Interviewer: The target is acyl-CoA binding domain containing 7, from Nothobranchius furzeri, and the binder is a 74-residue minibinder.
Target sequence: LTETQFLMINLIIIIRIKNNKLCIFWKPTNEELLTLYGLYKQVLVGDVNTERPTVDPTGKAKWDAWQSRKGMSKDDAMATYITEANGIISKYGM
Starting binder: DEEDEELLREIARGAEALVRPSLDPELLALSAIVAVRKLERIADGEEDEERREEIREIGRDILEFVLEILRENQ

Predicted structure:
């Protein structure tokens, strides 16, 4: 169930990137993207294991988003990622 | 904006790395079906025909992508 939902979301994201024309209808905000990024890193890697970048503002934001999820189990991060991604995807149906 | 697209591309690369080595074709196929059904529900709620067609195109692309992976694993 959880694995099916996780793969479903990842498939949608993959196709969104592969088909540039579809970006018109799915435009998550920067904050929403950072939320997904932090959770995806927590799922894939686990706790933050790098030093915070010193120069790159985008890199700092990505690191902060990942660091904010430190301590979440893989299962908890996966469930949260699914919930957040579904909320973003549902905005297309407005 | 280009930063947003690069972030999404990074997530997509990670997602593809998780999907491509899968040797469980039933889970992959089920996930594709679930994704298509979700997109169909979103499309049904969309009044603009052009938007509906774009959403359905995502569904078709998902199926083609999954079929390609399954063929590669044969």

Designer: Every structure and every binding effect we discuss is a computed estimate, and only experiments could confirm it.

Interviewer: Briefly: E3V + L18I and binding?

Designer: Predicted to improve it, so this design becomes the parent sequence. Binder position 3 is in the loop before helix 1, where E3 hydrogen-bonds to target T58. V3 gives that up for light contact with P28, N30 and L33, but the neighbouring D4 now makes the bond to T58, and the backbones of E2 and D4 both bond to N30. On helix 1, L18 rests against F6 and L44; I18 keeps both and adds N10. The replacement bonds may be what makes losing E3 affordable, though the two swaps aren't separated.

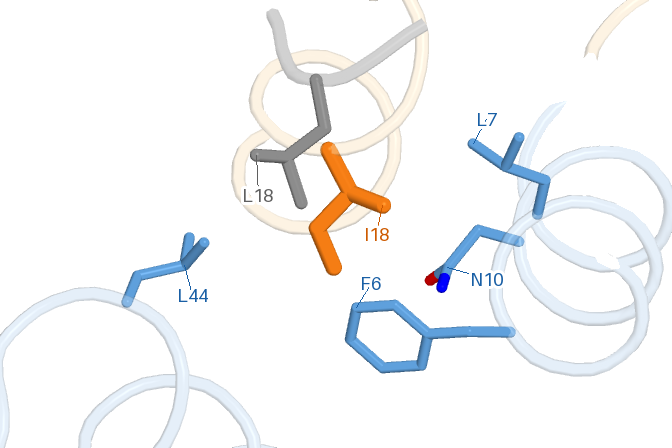
Close-up of L18I on the binder, with the old side chain in gray, the new one in orange and target residues F6, L7, N10 and L44 in blue. Here and below, any dashes link polar atoms that lie close in one sampled model; the text counts only contacts that most of the models share.

Interviewer: What's the likely effect of L8E + G14L + V19G + S31N?

Designer: Likely a large loss in predicted binding, so the parent sequence stays. In the parent, L8 on helix 1 sits against target L33, and V19 against N10, L11 and I14. G14 only grazes Y40 and L44. On helix 2, S31 hydrogen-bonds to the backbone of T4 and touches L7 and M8. With all four swaps, the model finds no docked arrangement it trusts, so there are no new contacts to read. One plausible reason is that a charged glutamate replaces a greasy leucine beside L33, but the blame can't be divided.

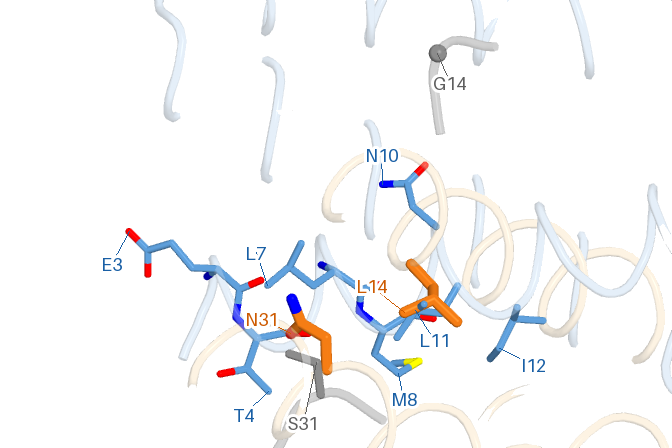
Close-up of S31N and G14L, with the variant laid onto the earlier design's pose, near target residues E3, T4, L7, M8, N10, L11 and I12.

Interviewer: How does the S22Y + V34L + K38Y + I58D variant compare with the parent sequence in its affinity for the target?

Designer: It's predicted to outperform the parent, and it takes over that role. In the loop after helix 1, S22 only brushes target L7, while Y22 lies against E3 and L7 and hydrogen-bonds to E3. On helix 2, L34 keeps V34's contact with M8. Further along, K38 touches M8, whereas Y38 reaches I12 and I89 and hydrogen-bonds to N86. On helix 3, D58 keeps I58's contact with I15 and adds a salt bridge to R16 and a hydrogen bond to N19. An acid facing an arginine is a sensible match, but the gain belongs to the group.

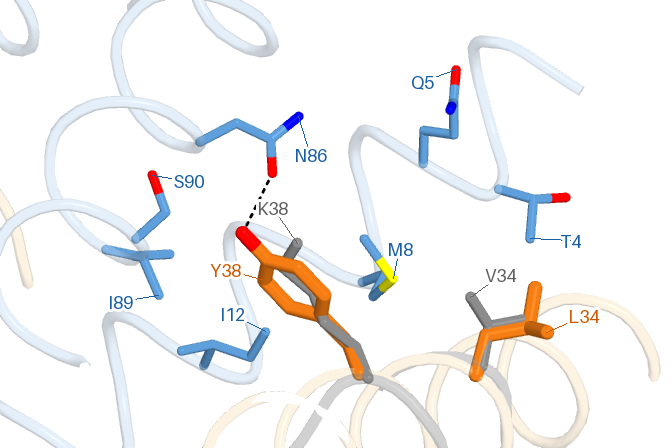
Close-up of K38Y and V34L on helix 2, near target residues T4, Q5, M8, I12, N86, I89 and S90.

Interviewer: What is the net effect on binding when the parent sequence takes on L30E + L39F?

Designer: A net loss, by prediction, so neither swap is kept. Both positions are on helix 2. L30 rests against target T4, and E30 still does. L39 sits against I12; F39 keeps that and adds R16. Elsewhere, binder E16 loses its salt bridge with K18, and I62 loses touch with I12. The larger phenylalanine ring may be disturbing the packing around I12, but this design can't separate it from the new glutamate.

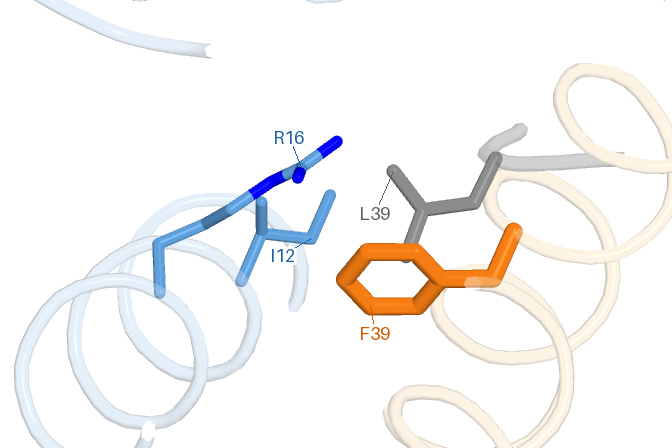
Close-up of L39F on helix 2, near target residues I12 and R16.

Interviewer: With E6L + L7Y + E10I + V19I, is binding to the target tightened or loosened?

Designer: Loosened, and by a large margin in the prediction; the parent sequence stands. All four positions are on helix 1. E6 and E10 each form a salt bridge with target K62, and E10 also lies against Y37 while its backbone bonds to Y40. L7 fills a pocket of N30, L33, L34, T58 and K62, and V19 meets N10, L11 and I14. The model can't place the variant reliably. Losing both acids that pair with K62 is a likely contributor, though L7Y and V19I could matter too.

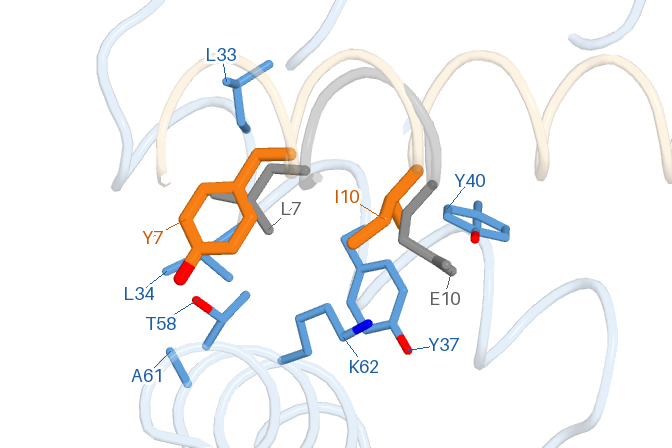
Close-up of L7Y and E10I on helix 1, near target residues L33, L34, Y37, Y40, T58, A61 and K62.

Interviewer: Would D4L + L28K + A35F + L39E disrupt binding to the target?

Designer: Yes, the predicted disruption is large, and the parent sequence is unchanged. D4, in the first loop, lightly meets target N30 and L33. The rest are on helix 2: L28 skims L7 and L11, A35 sits against M8 and I12, and L39 against I12. Again there's no trustworthy docked arrangement to compare. L39E puts a charge where a greasy side chain meets I12, which is probably unfavourable, but any of the four could be involved.

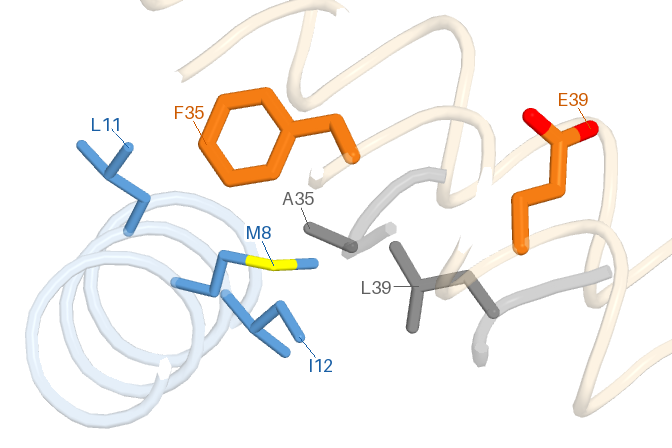
Close-up of A35F and L39E on helix 2, near target residues M8, L11 and I12.

Interviewer: Briefly: D61N + F65H and binding?

Designer: Predicted to impair it, so the parent sequence remains. Both are on helix 3. D61 touches target I15 and hydrogen-bonds to N19; N61 keeps the first and loses the second. F65 lies across L11, I14 and I15, and H65 no longer reaches L11. E54 picks up F25, which evidently doesn't make up for it. Histidine is more polar than phenylalanine, so it probably suits this greasy patch less well, but the lost bond at 61 may count as much.

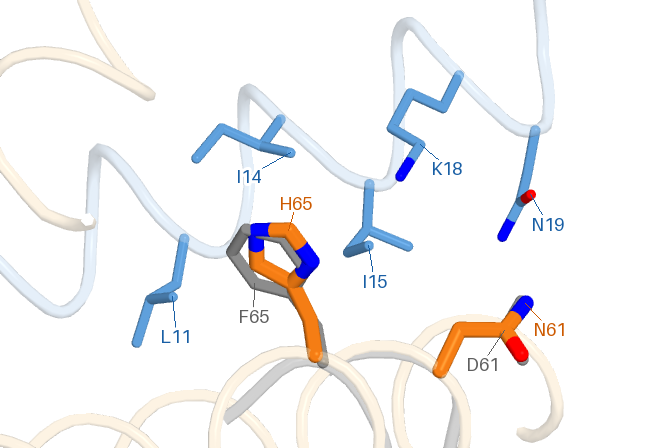
Close-up of F65H and D61N on helix 3, near target residues L11, I14, I15, K18 and N19.

Interviewer: What's the likely effect of I62V, a single swap?

Designer: Likely no real change in predicted binding, and the parent sequence is kept. I62 on helix 3 nestles among target L11, I12 and I15. V62 holds on to L11 and I15 but not I12, and Y22 drops its packing against E3. Valine is only slightly smaller and just as greasy, which probably explains why so little is lost.

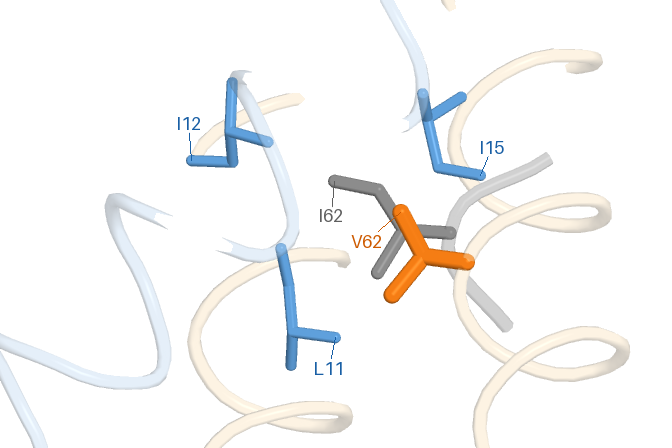
Close-up of I62V on helix 3, near target residues L11, I12 and I15.

Interviewer: How does the A32Y + R51D + I55Y + D58L variant compare with the parent sequence in its affinity for the target?

Designer: It falls far short in the prediction, so nothing carries forward. A32 on helix 2 only skims target L11. On helix 3, R51 lies against F25 and hydrogen-bonds to the backbone of Y92, I55 just reaches R16, and D58 has its salt bridge with R16, its bond to N19 and its contact with I15. The variant has no dependable docked arrangement. Leucine can't pair with R16 as D58 does, which may be part of the cost, but the swaps came together.

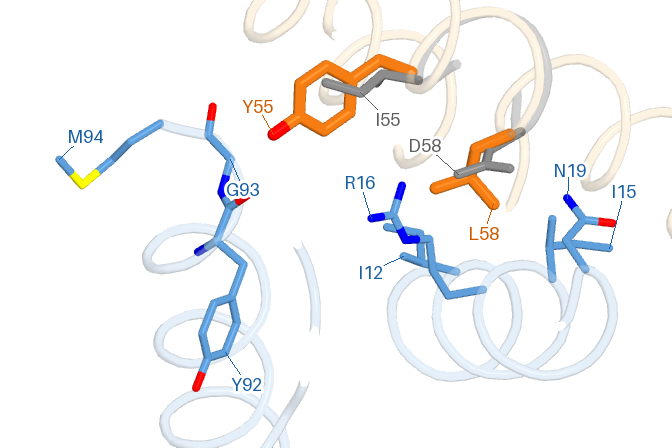
Close-up of D58L and I55Y, with the variant laid onto the earlier design's pose, near target residues I12, I15, R16, N19, Y92, G93 and M94.

Interviewer: What is the net effect on binding when the parent sequence is altered with E10G + D58F?

Designer: A large net loss, as predicted, and the parent sequence holds. On helix 1, E10 pairs with target K62 and lies against Y37; on helix 3, D58 pairs with R16. No reliable arrangement emerges for the variant. Both swaps remove an acid that faces a basic target residue, so lost charge pairing is a fair inference, without saying which matters more.

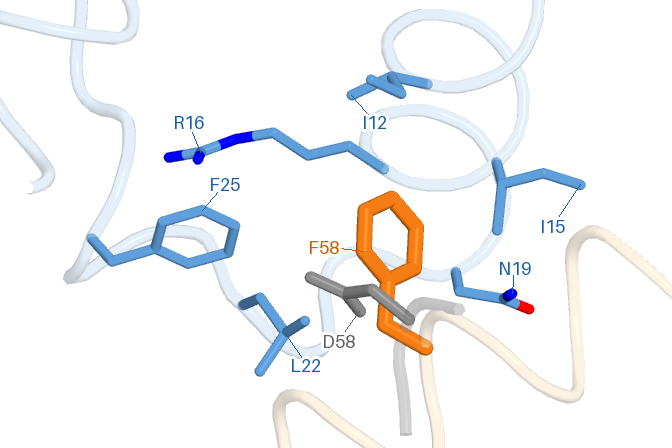
Close-up of D58F on helix 3, near target residues I12, I15, R16, N19, L22 and F25.

Interviewer: With L39M + E46S + R51L + F65S, is binding to the target tightened or loosened?

Designer: Loosened, with a large predicted drop; the parent sequence stays. This time the model does give contacts. M39 on helix 2 keeps target I12, and S46, in the loop before helix 3, grazes G93 and M94 just as E46 did. On helix 3, L51 keeps F25 but loses R51's hydrogen bond to the backbone of Y92. S65 retains only a faint touch on I15, where F65 covered L11, I14 and I15. E16 also loses its salt bridge with K18. Serine is probably too small and polar to replace that phenylalanine, though it isn't tested alone.

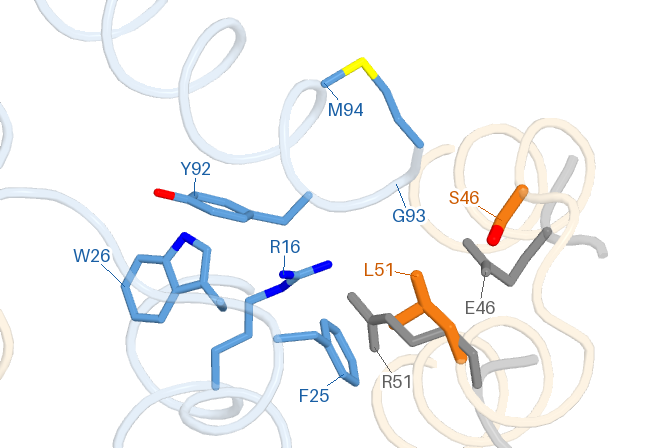
Close-up of R51L and E46S, near target residues R16, F25, W26, Y92, G93 and M94.

Interviewer: Would I55Q disrupt binding to the target?

Designer: No, it's predicted to enhance binding, and this design becomes the parent sequence. I55 on helix 3 only grazes target R16. Q55 grazes R16 and G93, and nearby D58 gains contact with K21. A polar side chain may simply be more comfortable than isoleucine beside an arginine. The contact changes are small, so they explain the gain only in part.

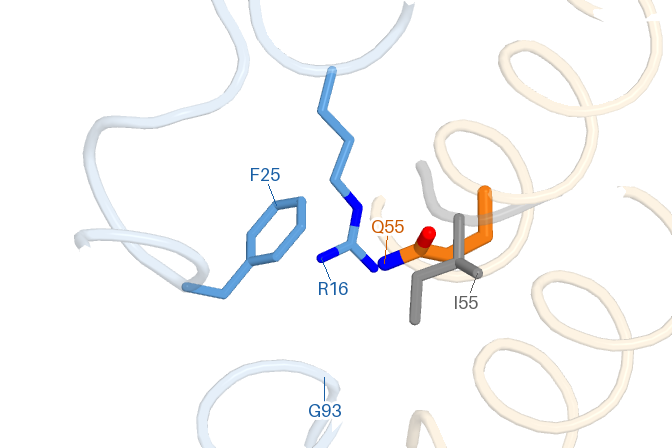
Close-up of I55Q on helix 3, near target residues R16, F25 and G93.

Interviewer: Briefly: E2D + L39F and binding?

Designer: Predicted to impair it badly, so the parent sequence stays. In the first loop, E2's backbone hydrogen-bonds to target N30; D2 only brushes it. On helix 2, F39 sits more fully against I12 and R16 than L39 did, yet A35 loses I12, Y38 loses M8, and I42 trades G93 for M94. The bulkier ring may be pushing neighbours out of place, but the lost backbone bond is another candidate.

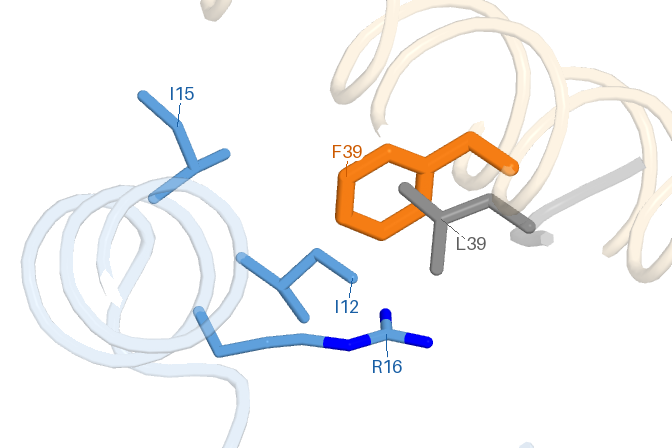
Close-up of L39F on helix 2, near target residues I12, I15 and R16.

Interviewer: What's the likely effect of I62V, now on the newer parent sequence?

Designer: Likely no real change in predicted binding, so the parent sequence is kept. As before, V62 stays against target L11 and I15 and gives up I12. The two side chains are close enough in size and greasiness that either seems to serve.

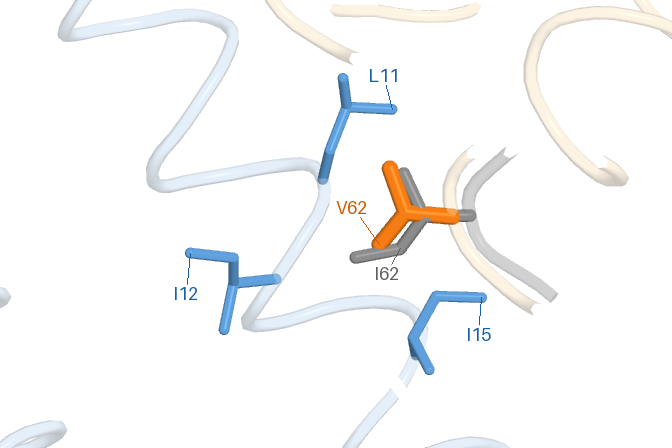
Close-up of I62V on helix 3 of the newer parent, near target residues L11, I12 and I15.

Interviewer: How does the G14L + Y38L + R51Q + I62V variant compare with the parent sequence in its affinity for the target?

Designer: It falls far short in the prediction, and the parent sequence stands. I62V alone is neutral on this same parent, so suspicion falls on the others or on the combination. L14 gains target Y37 and sits more firmly against Y40 and L44. L38 keeps M8 but loses Y38's contacts with I12 and I89. Q51 still meets F25. Elsewhere, D4 loses its bond to T58, and L7 loses N30. Leucine lacks tyrosine's broad ring, which may explain the thinner contact at 38.

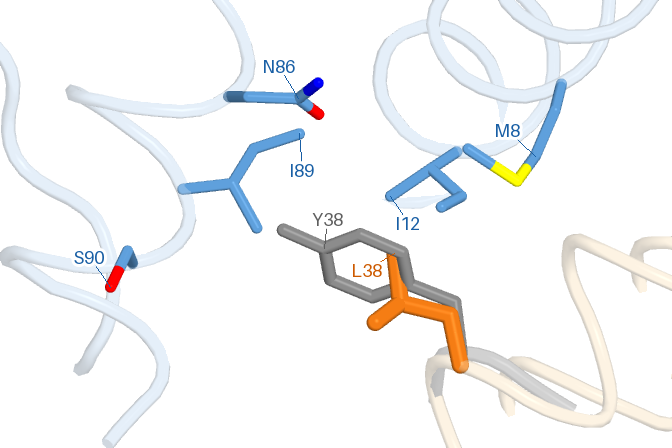
Close-up of Y38L on helix 2, near target residues M8, I12, N86, I89 and S90.

Interviewer: What is the net effect on binding when the parent sequence takes S31A alone?

Designer: A net loss, by prediction, so S31 stays. Its side chain hydrogen-bonds to the backbone of target T4 and rests against L7. A31 sits against L7 and M8, but alanine has no hydroxyl to make that bond, the likeliest reason for the loss. L7, L8 and E54 on the binder also each lose a contact, with T58, L22 and K21.

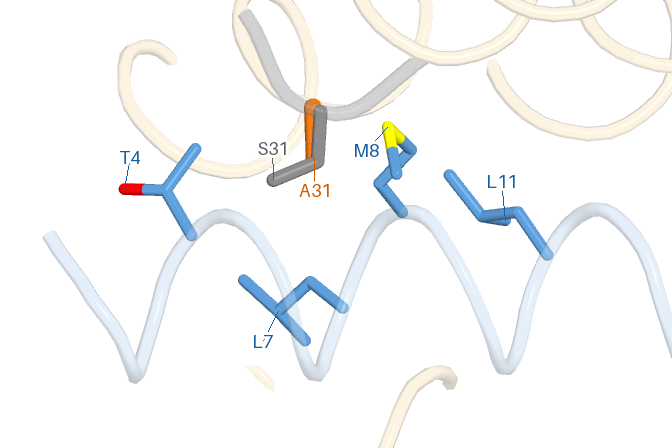
Close-up of S31A on helix 2, near target residues T4, L7, M8 and L11.

Interviewer: With L39F + I42R, is binding to the target tightened or loosened?

Designer: Loosened, again by a large predicted margin, and the parent sequence remains. R42 on helix 2 keeps I42's contact with target G93 and adds M94, including a hydrogen bond to its backbone. F39 fills out against I12 and R16. But A35 and I62 both lose I12, and Y38 loses M8. The large ring may again be crowding its neighbours, though the new arginine could share the blame.

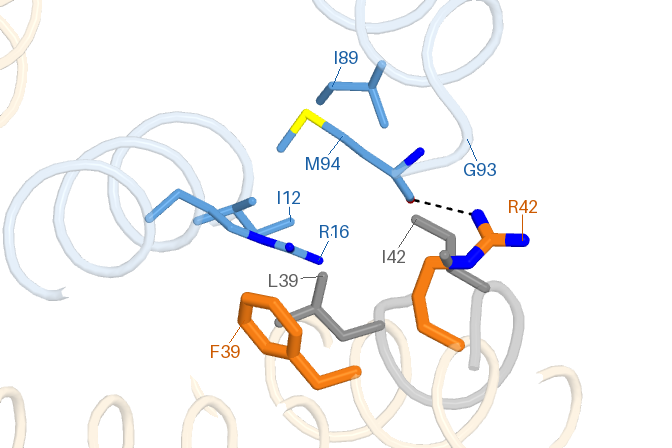
Close-up of I42R and L39F on helix 2, near target residues I12, R16, I89, G93 and M94.

Interviewer: So which design ends up the overall best?

Designer: The one made by I55Q. It's predicted to bind far better than the start, from which it differs by E3V, L18I, S22Y, V34L, K38Y, I55Q and I58D.
Best design: DEVDEELLREIARGAEAIVRPYLDPELLALSAILAVRYLERIADGEEDEERREEQREDGRDILEFVLEILRENQ

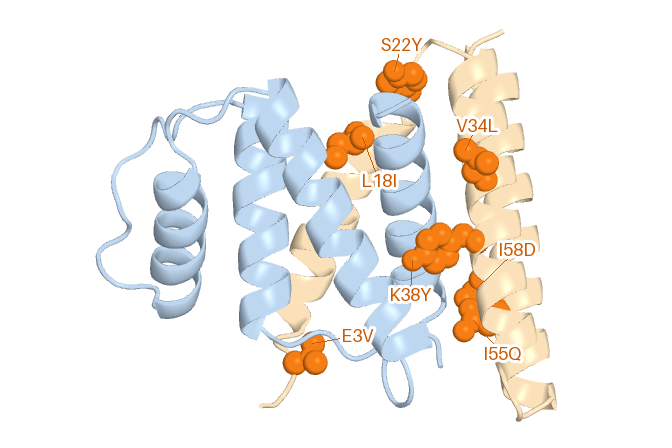
The whole complex, with the target in pale blue, the binder in pale orange and the side chains that differ from the start as orange spheres.

Interviewer: What does this target want from a binder?

Designer: The predictions favor greasy side chains along helix 1, with L7, L8 and I11 against the target's L33, L36 and Y37, and I18 and V19 near F6, N10 and L11. Acids belong where the target is basic: E10 near K62, and D58 near R16 and K21. Each design that removes either acid scores far worse in the model, but always alongside other swaps.

On helix 2, the clearest lesson is S31, because S31A is tested alone: keep a side chain that can hydrogen-bond to T4's backbone. Position 38 seems to want tyrosine, which combines a broad ring with a polar group. On helix 3, a large aromatic at 65 and an acid at 61 look favorable, isoleucine and valine are interchangeable at 62, and glutamine is preferred to isoleucine at 55.

What to avoid, on these predictions, is putting charge or extra bulk where helix 2 meets I12. Leucine at 39 is the safe choice: phenylalanine, glutamate and methionine there all appear in weaker designs, though never alone. F39 even gains contacts of its own while its neighbours lose theirs, so judge a swap by the whole interface, not by the new side chain.